User: Which surface of the target does this antibody Fv cover? The target is the uncharacterized protein MJ0746 from Methanocaldococcus jannaschii.

Target sequence: MELDLINEHKIGVTKGTELEKEVQANFEGECKEVGLYLAMARQAQREGLPEVAEVLIRIAMEEAQHAAHFAEMNGLISENLKENIEMMLKGECMANKEKKAAATKAKELGIDPAHDFFDESSRDEARHAKMLKGILDRYFK

Starting Fv: VH: QVQLVQSGAEVKKPGASVKVSCKAFGYNIYRSFIHWVRQAPGQGLEWVGWIIAIFDMKRYAQKFQGRVTMTRDTSISTAYMELSRLRSDDTAVYYCAREKPDDFWVFDSWGQGTMVTVSS VL: DIQMTQSPSSVSASVGDRVTIACQASQYIDDELNWYQQRPGKAPQLLIYKASTLESGVPSRFSGSGSGTDFTLTINSLQPEDFATYYCQQGDDELLTFGGGTKLEIK

Here is the predicted structure of the unmutated complex.
Amino acid sequence: MELDLINEHKIGVTKGTELEKEVQANFEGECKEVGLYLAMARQAQREGLPEVAEVLIRIAMEEAQHAAHFAEMNGLISENLKENIEMMLKGECMANKEKKAAATKAKELGIDPAHDFFDESSRDEARHAKMLKGILDRYFK
Amino acid sequence: QVQLVQSGAEVKKPGASVKVSCKAFGYNIYRSFIHWVRQAPGQGLEWVGWIIAIFDMKRYAQKFQGRVTMTRDTSISTAYMELSRLRSDDTAVYYCAREKPDDFWVFDSWGQGTMVTVSS
Amino acid sequence: DIQMTQSPSSVSASVGDRVTIACQASQYIDDELNWYQQRPGKAPQLLIYKASTLESGVPSRFSGSGSGTDFTLTINSLQPEDFATYYCQQGDDELLTFGGGTKLEIK
């Protein structure tokens, strides 16, 4: 049965319009705020305020949901899921190498906490790349 | 259909800077690697670098480090390459090119080229 | 950097001929080798990627082969529009490099 629907979701509705710059600014601002709220949540945990940390995490997730909608409104992802996953796989592969290089630089500078986290996150990016590759191999030829 | 349209020819004196633009049609440059490749008169192709907005990343060939700056304005689907401290051997046609979505480092669309002439 | 050496630098041939162009990488690049055609006064166009995969719309008279360090572009039964310059390009490293080019001229 062929479906005849109205009010279907569309990607890119604000791309090329007067709203494109405002949508882009909101996307970028919301993405930044996700990281900041999660950093504040980490601070709240260290200060023994886990209920405050929970509120900050909830706010961060709402900002992330807003960012996703703004990304769709400006067509920052395509309508082809395979293409989006392929692009992000490239990003994870590059981030893996960039973060390892930053870890090496941090070691040269004697900044152990920076080395440790860059090295750890480099390994996380490698794992993310394998997860995305696994999706492509299993669901997208 | 994907199309890359570049800014017009430029004539510059040694020591000046040039900024070439590359406007994309038919796709969103936010999630595309845009490469710059140059070709001196009668010579082969030489890779200059790439930029990608979604990851806020760029990479330059070593011979251009310190002289090239790549930027973009995704709101108008345009990438830019600026080359400073120009020399006569920077005279070339400068191309922008799009990287294929499903393969690393494969250029499936090219701009028409921008002639930059550096002369006294 | 990975150096790419093309040979010959030029070749003269007639319509209908078979032409083979070689490309050698300075180190192992698996199958990460691409071929482009550039007609006089025009931008390059992708012919073959990953050593042997034809880009959509490219005539079947073009074929690519090789892996590791030695690669070949073959044009069977040359047509008038094939007289152009051909470039190989390695895509194994993010610091991309091109071969010096092979100019295919009409005899």

Model: It covers a helical face from Glu86 to Glu98, where methionines lie among charged residues, and the neighboring loop from Gly75 to Ser78. Every structure here is computed, and every verdict on binding comes from those models rather than from measurement.

H: and L: mark the antibody's heavy and light chains, and unprefixed residues are the target's. Numbering runs sequentially along each chain.

User: Step 1 pairs H:R31L with H:M57K. What happens?

Model: H:Arg31 in CDR-H1 hydrogen-bonds to the Gly75 backbone and lies against Leu76, Ile77 and Ser78. H:Met57 in CDR-H2 touches Met94 and Glu98. The pair ranks worse than the start, which remains the current lead. No reliable pose emerges. Leucine cannot make arginine's hydrogen bond, but either mutation could be responsible.

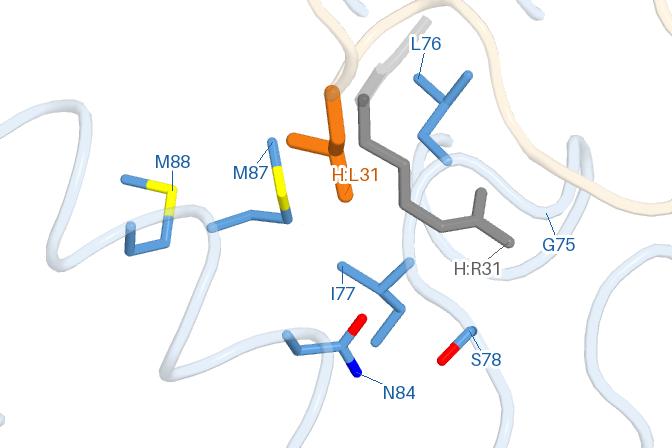
H:R31L beside Gly75 to Ser78, with the old side chain gray, the new one orange and target residues blue. Throughout, dashed lines are the polar contacts of just the one model drawn; the text goes by what most predictions agree on, which may be fewer bonds.

User: What about H:W50V with H:I54H in step 2?

Model: Both sit in CDR-H2, where H:Trp50 rests on Met94 and H:Ile54 grazes Met88. This combination is predicted to diminish binding and is dropped. Its placement is uncertain, though a smaller side chain and a more polar one may cover the methionines less well.

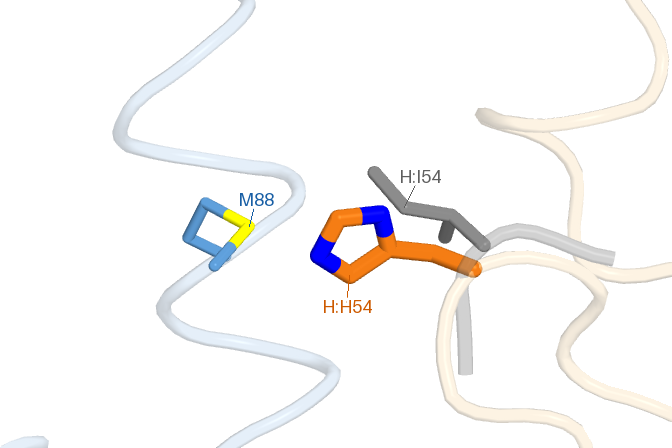
H:I54H is shown with Met88.

User: Step 3 moves to CDR-H3 with H:E99Y and H:P101N. How does it fare?

Model: H:Glu99 forms a salt bridge with Lys90, which also hydrogen-bonds to the H:Pro101 backbone. The variant ranks about level, so the start stays. Neither new residue holds a steady contact. Elsewhere, H:Asn28 trades its Gly75 hydrogen bond for ones to Glu20 and Gln24, and H:Arg31 gains one to Asn84, perhaps offsetting the losses.

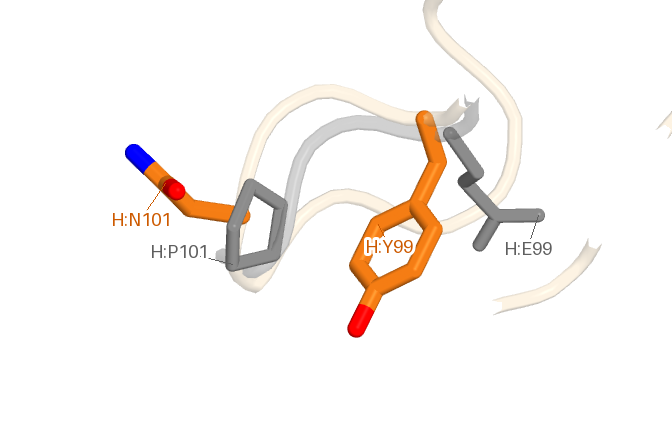
H:P101N and H:E99Y, with the old binder overlaid on the new pose and no target residue near enough to draw.

User: And step 4, H:I54F with H:D102R?

Model: H:Ile54 only brushes Met88, while H:Asp102 in CDR-H3 sits near the similarly charged Glu86. The pair is predicted to boost binding and becomes the current lead. H:Phe54 packs against Met87 and Met88, and H:Arg102 forms a salt bridge with Glu83. Fuller hydrophobic contact and relief of charge repulsion are both plausible contributors.

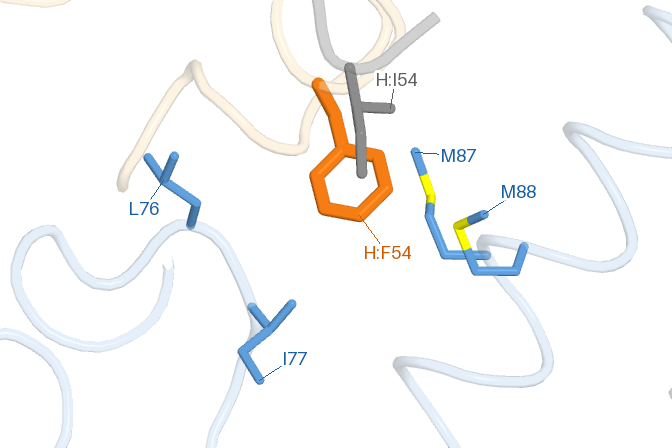
H:I54F among Leu76, Ile77, Met87 and Met88.

User: Step 5 combines H:R31Q, H:F55Y and H:R59H. What follows?

Model: H:Arg31 holds the target loop. In CDR-H2, H:Phe55 covers Met87, Gly91 and Met94, and H:Arg59 pairs with Glu98. Predicted affinity is far lower, and the current lead stands. Without a trustworthy pose, I can only suggest that a hydroxyl suits the nonpolar patch poorly, or that removing the arginines costs useful polar contacts.

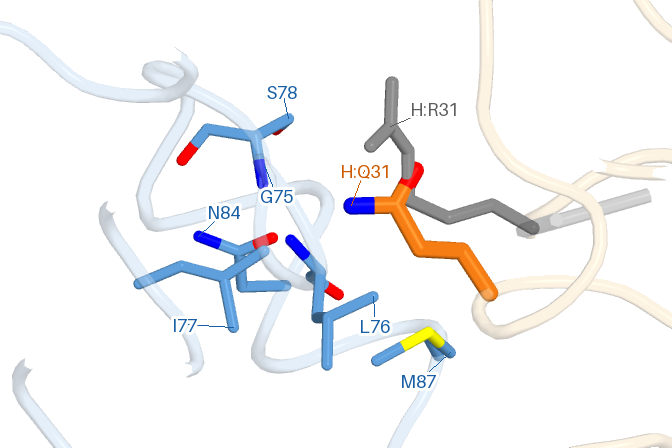
H:R31Q with Gly75 to Ser78, Asn84 and Met87.

User: How do H:R31I and H:P101T do in step 6?

Model: H:Arg31 bonds to Gly75 and touches Ile77 and Ser78, while H:Pro101 now has no stable contact. The mutations are predicted to be tolerated, with no clear gain, and are not kept. H:Ile31 only skims the target, but H:Thr101 hydrogen-bonds to Glu86, H:Asn28 to Lys15 and Gly75, and the H:Lys100 backbone to Lys90. The arginine thus seems replaceable when other contacts compensate.

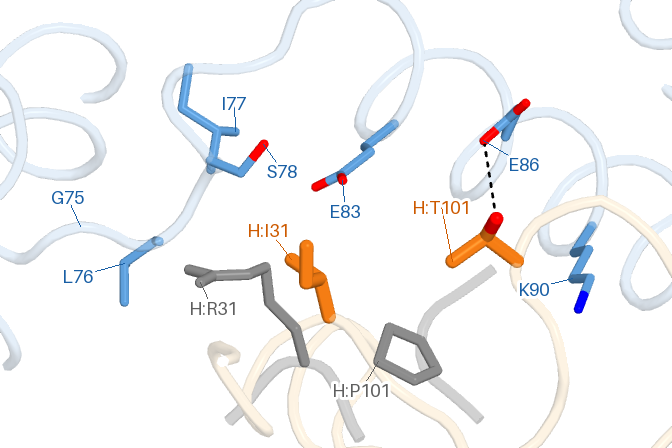
H:R31I and H:P101T with Gly75 to Ser78, Glu83, Glu86 and Lys90.

User: Step 7 brings H:R31I, H:R102S and H:F104E. What is the result?

Model: H:Arg31 lies on the loop, H:Arg102 pairs with Glu83, and H:Phe104 in CDR-H3 contacts Glu86, Met87 and Lys90. The variant scores far below the current lead and is discarded. It cannot be placed with confidence. Since H:R31I is tolerated in step 6, suspicion falls more on CDR-H3, where a salt bridge is removed and an acid replaces a ring near Glu86.

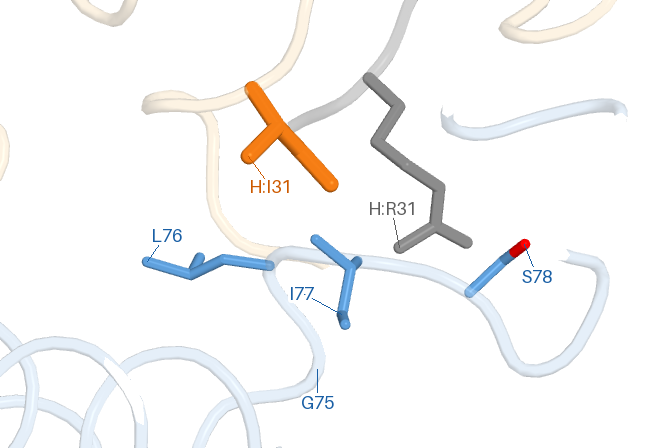
H:R31I next to Gly75, Leu76, Ile77 and Ser78.

User: What does step 8, H:M57K with H:F104W, do?

Model: H:Met57 touches Met94, and H:Phe104 lies against Glu86, Met87 and Lys90. This design ranks better and takes over as the current lead. H:Lys57 makes a salt bridge with Glu98, while H:Trp104 spreads across Leu89, Lys90 and Cys93. The matched charge, the broader ring or both may help. H:M57K also appears in step 1, so its context evidently matters.

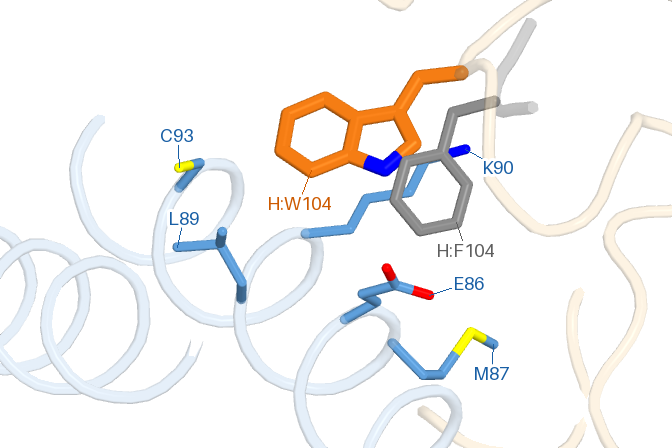
H:F104W with Glu86, Met87, Leu89, Lys90 and Cys93.

User: Step 9 is H:P101V plus H:V106I. How does it compare?

Model: Neither original CDR-H3 residue touches the target consistently. The variant scores below the current lead and is set aside. H:Val101 and nearby residues gain backbone hydrogen bonds to Lys90, while H:Ile106 makes no steady contact. CDR-H1 loses contacts with Gly75, Ile77 and Lys90, so reshaping one loop may unsettle another.

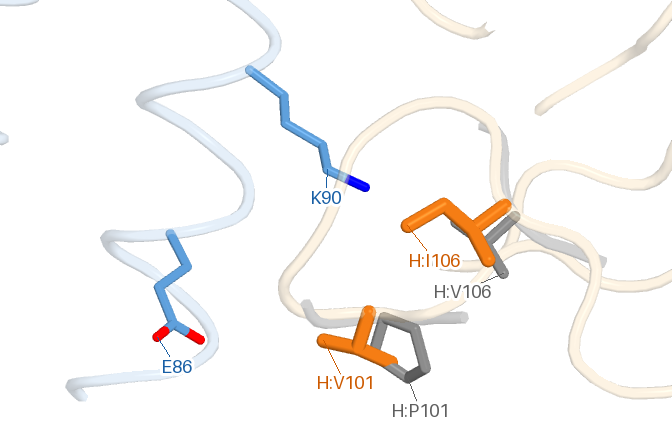
H:P101V and H:V106I, shown with Glu86 and Lys90.

User: What of H:I52V, H:R102S and H:F107L in step 10?

Model: H:Ile52 in CDR-H2 touches Met87. In the current lead, H:Arg102 sits near the likewise positive Lys82, and H:Phe107 in CDR-H3 has no steady target partner. The trio is predicted to be advantageous and is carried forward.

H:Val52 just reaches Met87, H:Ser102 grazes Glu86, and H:Leu107 gains no stable contact. Less repulsion may explain it, since serine is neutral and L:Glu94 also no longer sits close to Glu98, but no mutation can be credited alone.

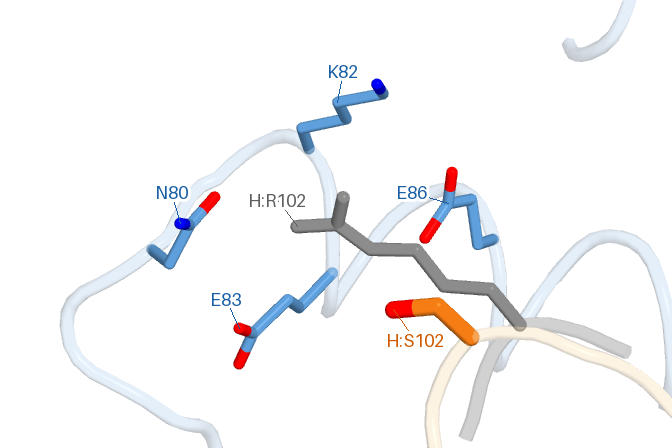
H:R102S with Asn80, Lys82, Glu83 and Glu86.

User: Step 11 applies H:F54I and H:W104F. Where does that land?

Model: H:Phe54 covers Met87 and Met88, and H:Trp104 spans Leu89, Lys90 and Cys93. Restoring both starting residues ranks worse, so the current lead holds. H:Ile54 retains only Met87, and H:Phe104 trades Leu89 for Met94. The larger side chains probably fill this surface better, though their separate shares are unknown.

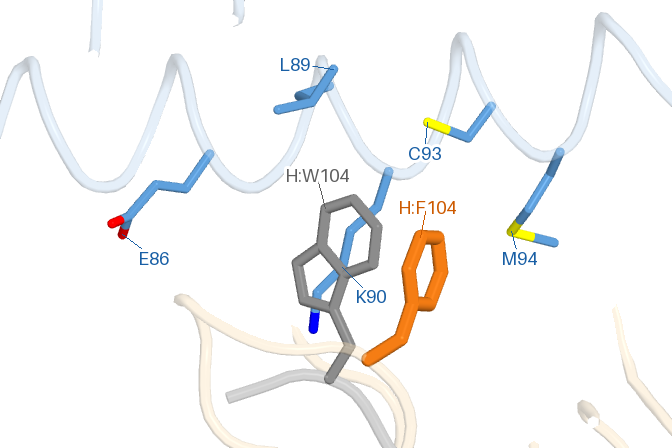
H:W104F beside Leu89, Lys90, Cys93 and Met94.

User: And H:R31L with H:W104E in step 12?

Model: H:Arg31 now bonds to the backbones of both Gly75 and Leu76, while H:Trp104 rests on Leu89, Lys90 and Cys93. The pair is predicted to be very damaging and is not adopted. H:Leu31 still touches Ile77 and Ser78 but lacks the hydrogen bonds, and H:Glu104 hardly meets the helix. Loosening both sites together likely explains the drop.

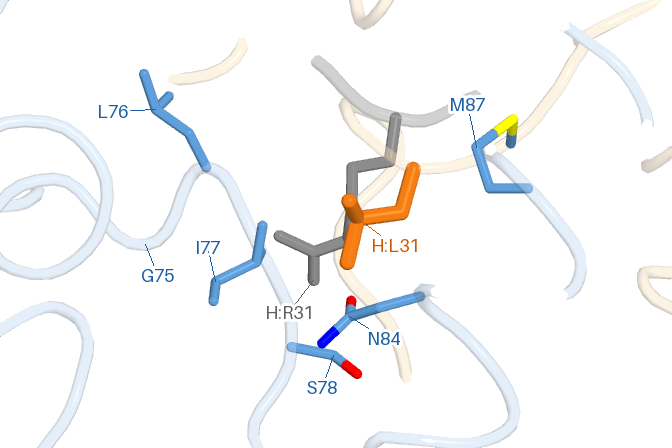
H:R31L with Gly75 to Ser78, Asn84 and Met87.

User: Step 13 joins H:R31Q, H:F33Y and H:W104M. What is predicted?

Model: H:Arg31 and H:Trp104 have those same contacts, and H:Phe33 in CDR-H1 meets Met87, Lys90 and Met94. The design ranks far worse, leaving the current lead in place. The pose shifts, with H:Gln31 leaving the loop for Glu83, Asn84 and Met87. H:Tyr33 loses Met87, and H:Met104 loses Leu89 and Cys93. CDR-H2 contacts also thin out, suggesting a poorer fit overall.

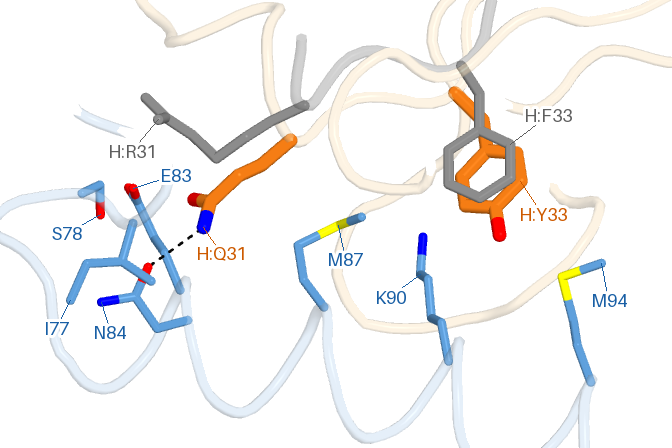
H:R31Q and H:F33Y with Ile77, Ser78, Glu83, Asn84, Met87, Lys90 and Met94.

User: How about H:F33Y with H:S102K in step 14?

Model: H:Phe33 sits against Met87, Lys90 and Met94, and H:Ser102 lightly touches Glu86. These mutations are predicted to diminish binding sharply, and neither is kept. There is no dependable pose to explain why. The hydroxyl may be hard to bury, or lysine may restore repulsion near Lys82.

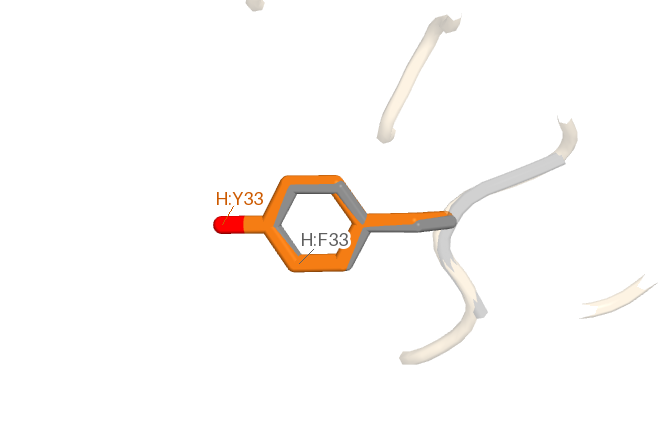
H:F33Y, with the old binder overlaid on the new pose and no target residue within drawing range.

User: Step 15 tries H:K57W, H:R59Y and H:W105D. What happens?

Model: H:Lys57 and H:Arg59 both form salt bridges with Glu98, and H:Trp105 in CDR-H3 leans on Lys90. The variant scores far below the current lead, which stays. Its pose is unresolved, but losing both positive charges along with the ring on Lys90 is a plausible cause.

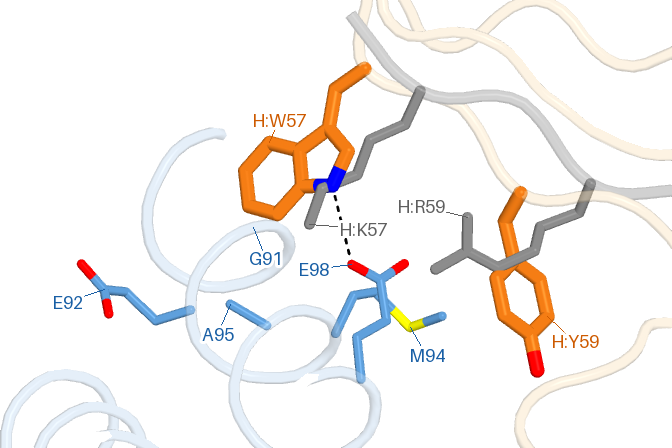
H:K57W and H:R59Y with Gly91, Glu92, Met94, Ala95 and Glu98.

User: Which design is best overall?

Model: It is the one from step 10: VH: QVQLVQSGAEVKKPGASVKVSCKAFGYNIYRSFIHWVRQAPGQGLEWVGWIVAFFDKKRYAQKFQGRVTMTRDTSISTAYMELSRLRSDDTAVYYCAREKPSDWWVLDSWGQGTMVTVSS VL: DIQMTQSPSSVSASVGDRVTIACQASQYIDDELNWYQQRPGKAPQLLIYKASTLESGVPSRFSGSGSGTDFTLTINSLQPEDFATYYCQQGDDELLTFGGGTKLEIK

It carries H:I52V, H:I54F, H:M57K, H:D102S, H:F104W and H:F107L. Its predicted affinity is far higher than the start's, and its modelled interface is moderately confident.

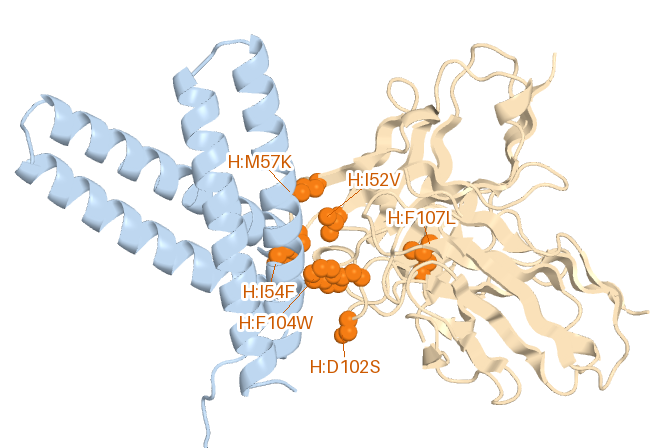
The whole final complex, with the target pale blue, the binder pale orange and side chains that differ from the start as orange spheres.

User: What does this target want from a binder?

Model: Because the mutations come in groups, each position's role is an inference. The predictions favor aromatic cover for Met87, Met88 and Met94, supplied by H:Phe33, H:Trp50, H:Phe54 and H:Phe55, with H:Trp104 and H:Trp105 around Lys90.

At the edges, they favor positive H:Lys57 and H:Arg59 beside Glu98, and small, neutral H:Ser102 where the target's charges are mixed. H:Arg31 ties down the loop backbone and H:Glu99 pairs with Lys90, though each seems replaceable when other hydrogen bonds form.

They disfavor combinations that put acids in place of H:Trp104 or H:Trp105, add hydroxyls to H:Phe33 or H:Phe55, shrink the rings over the methionines, or strip Glu98 of its positive partners.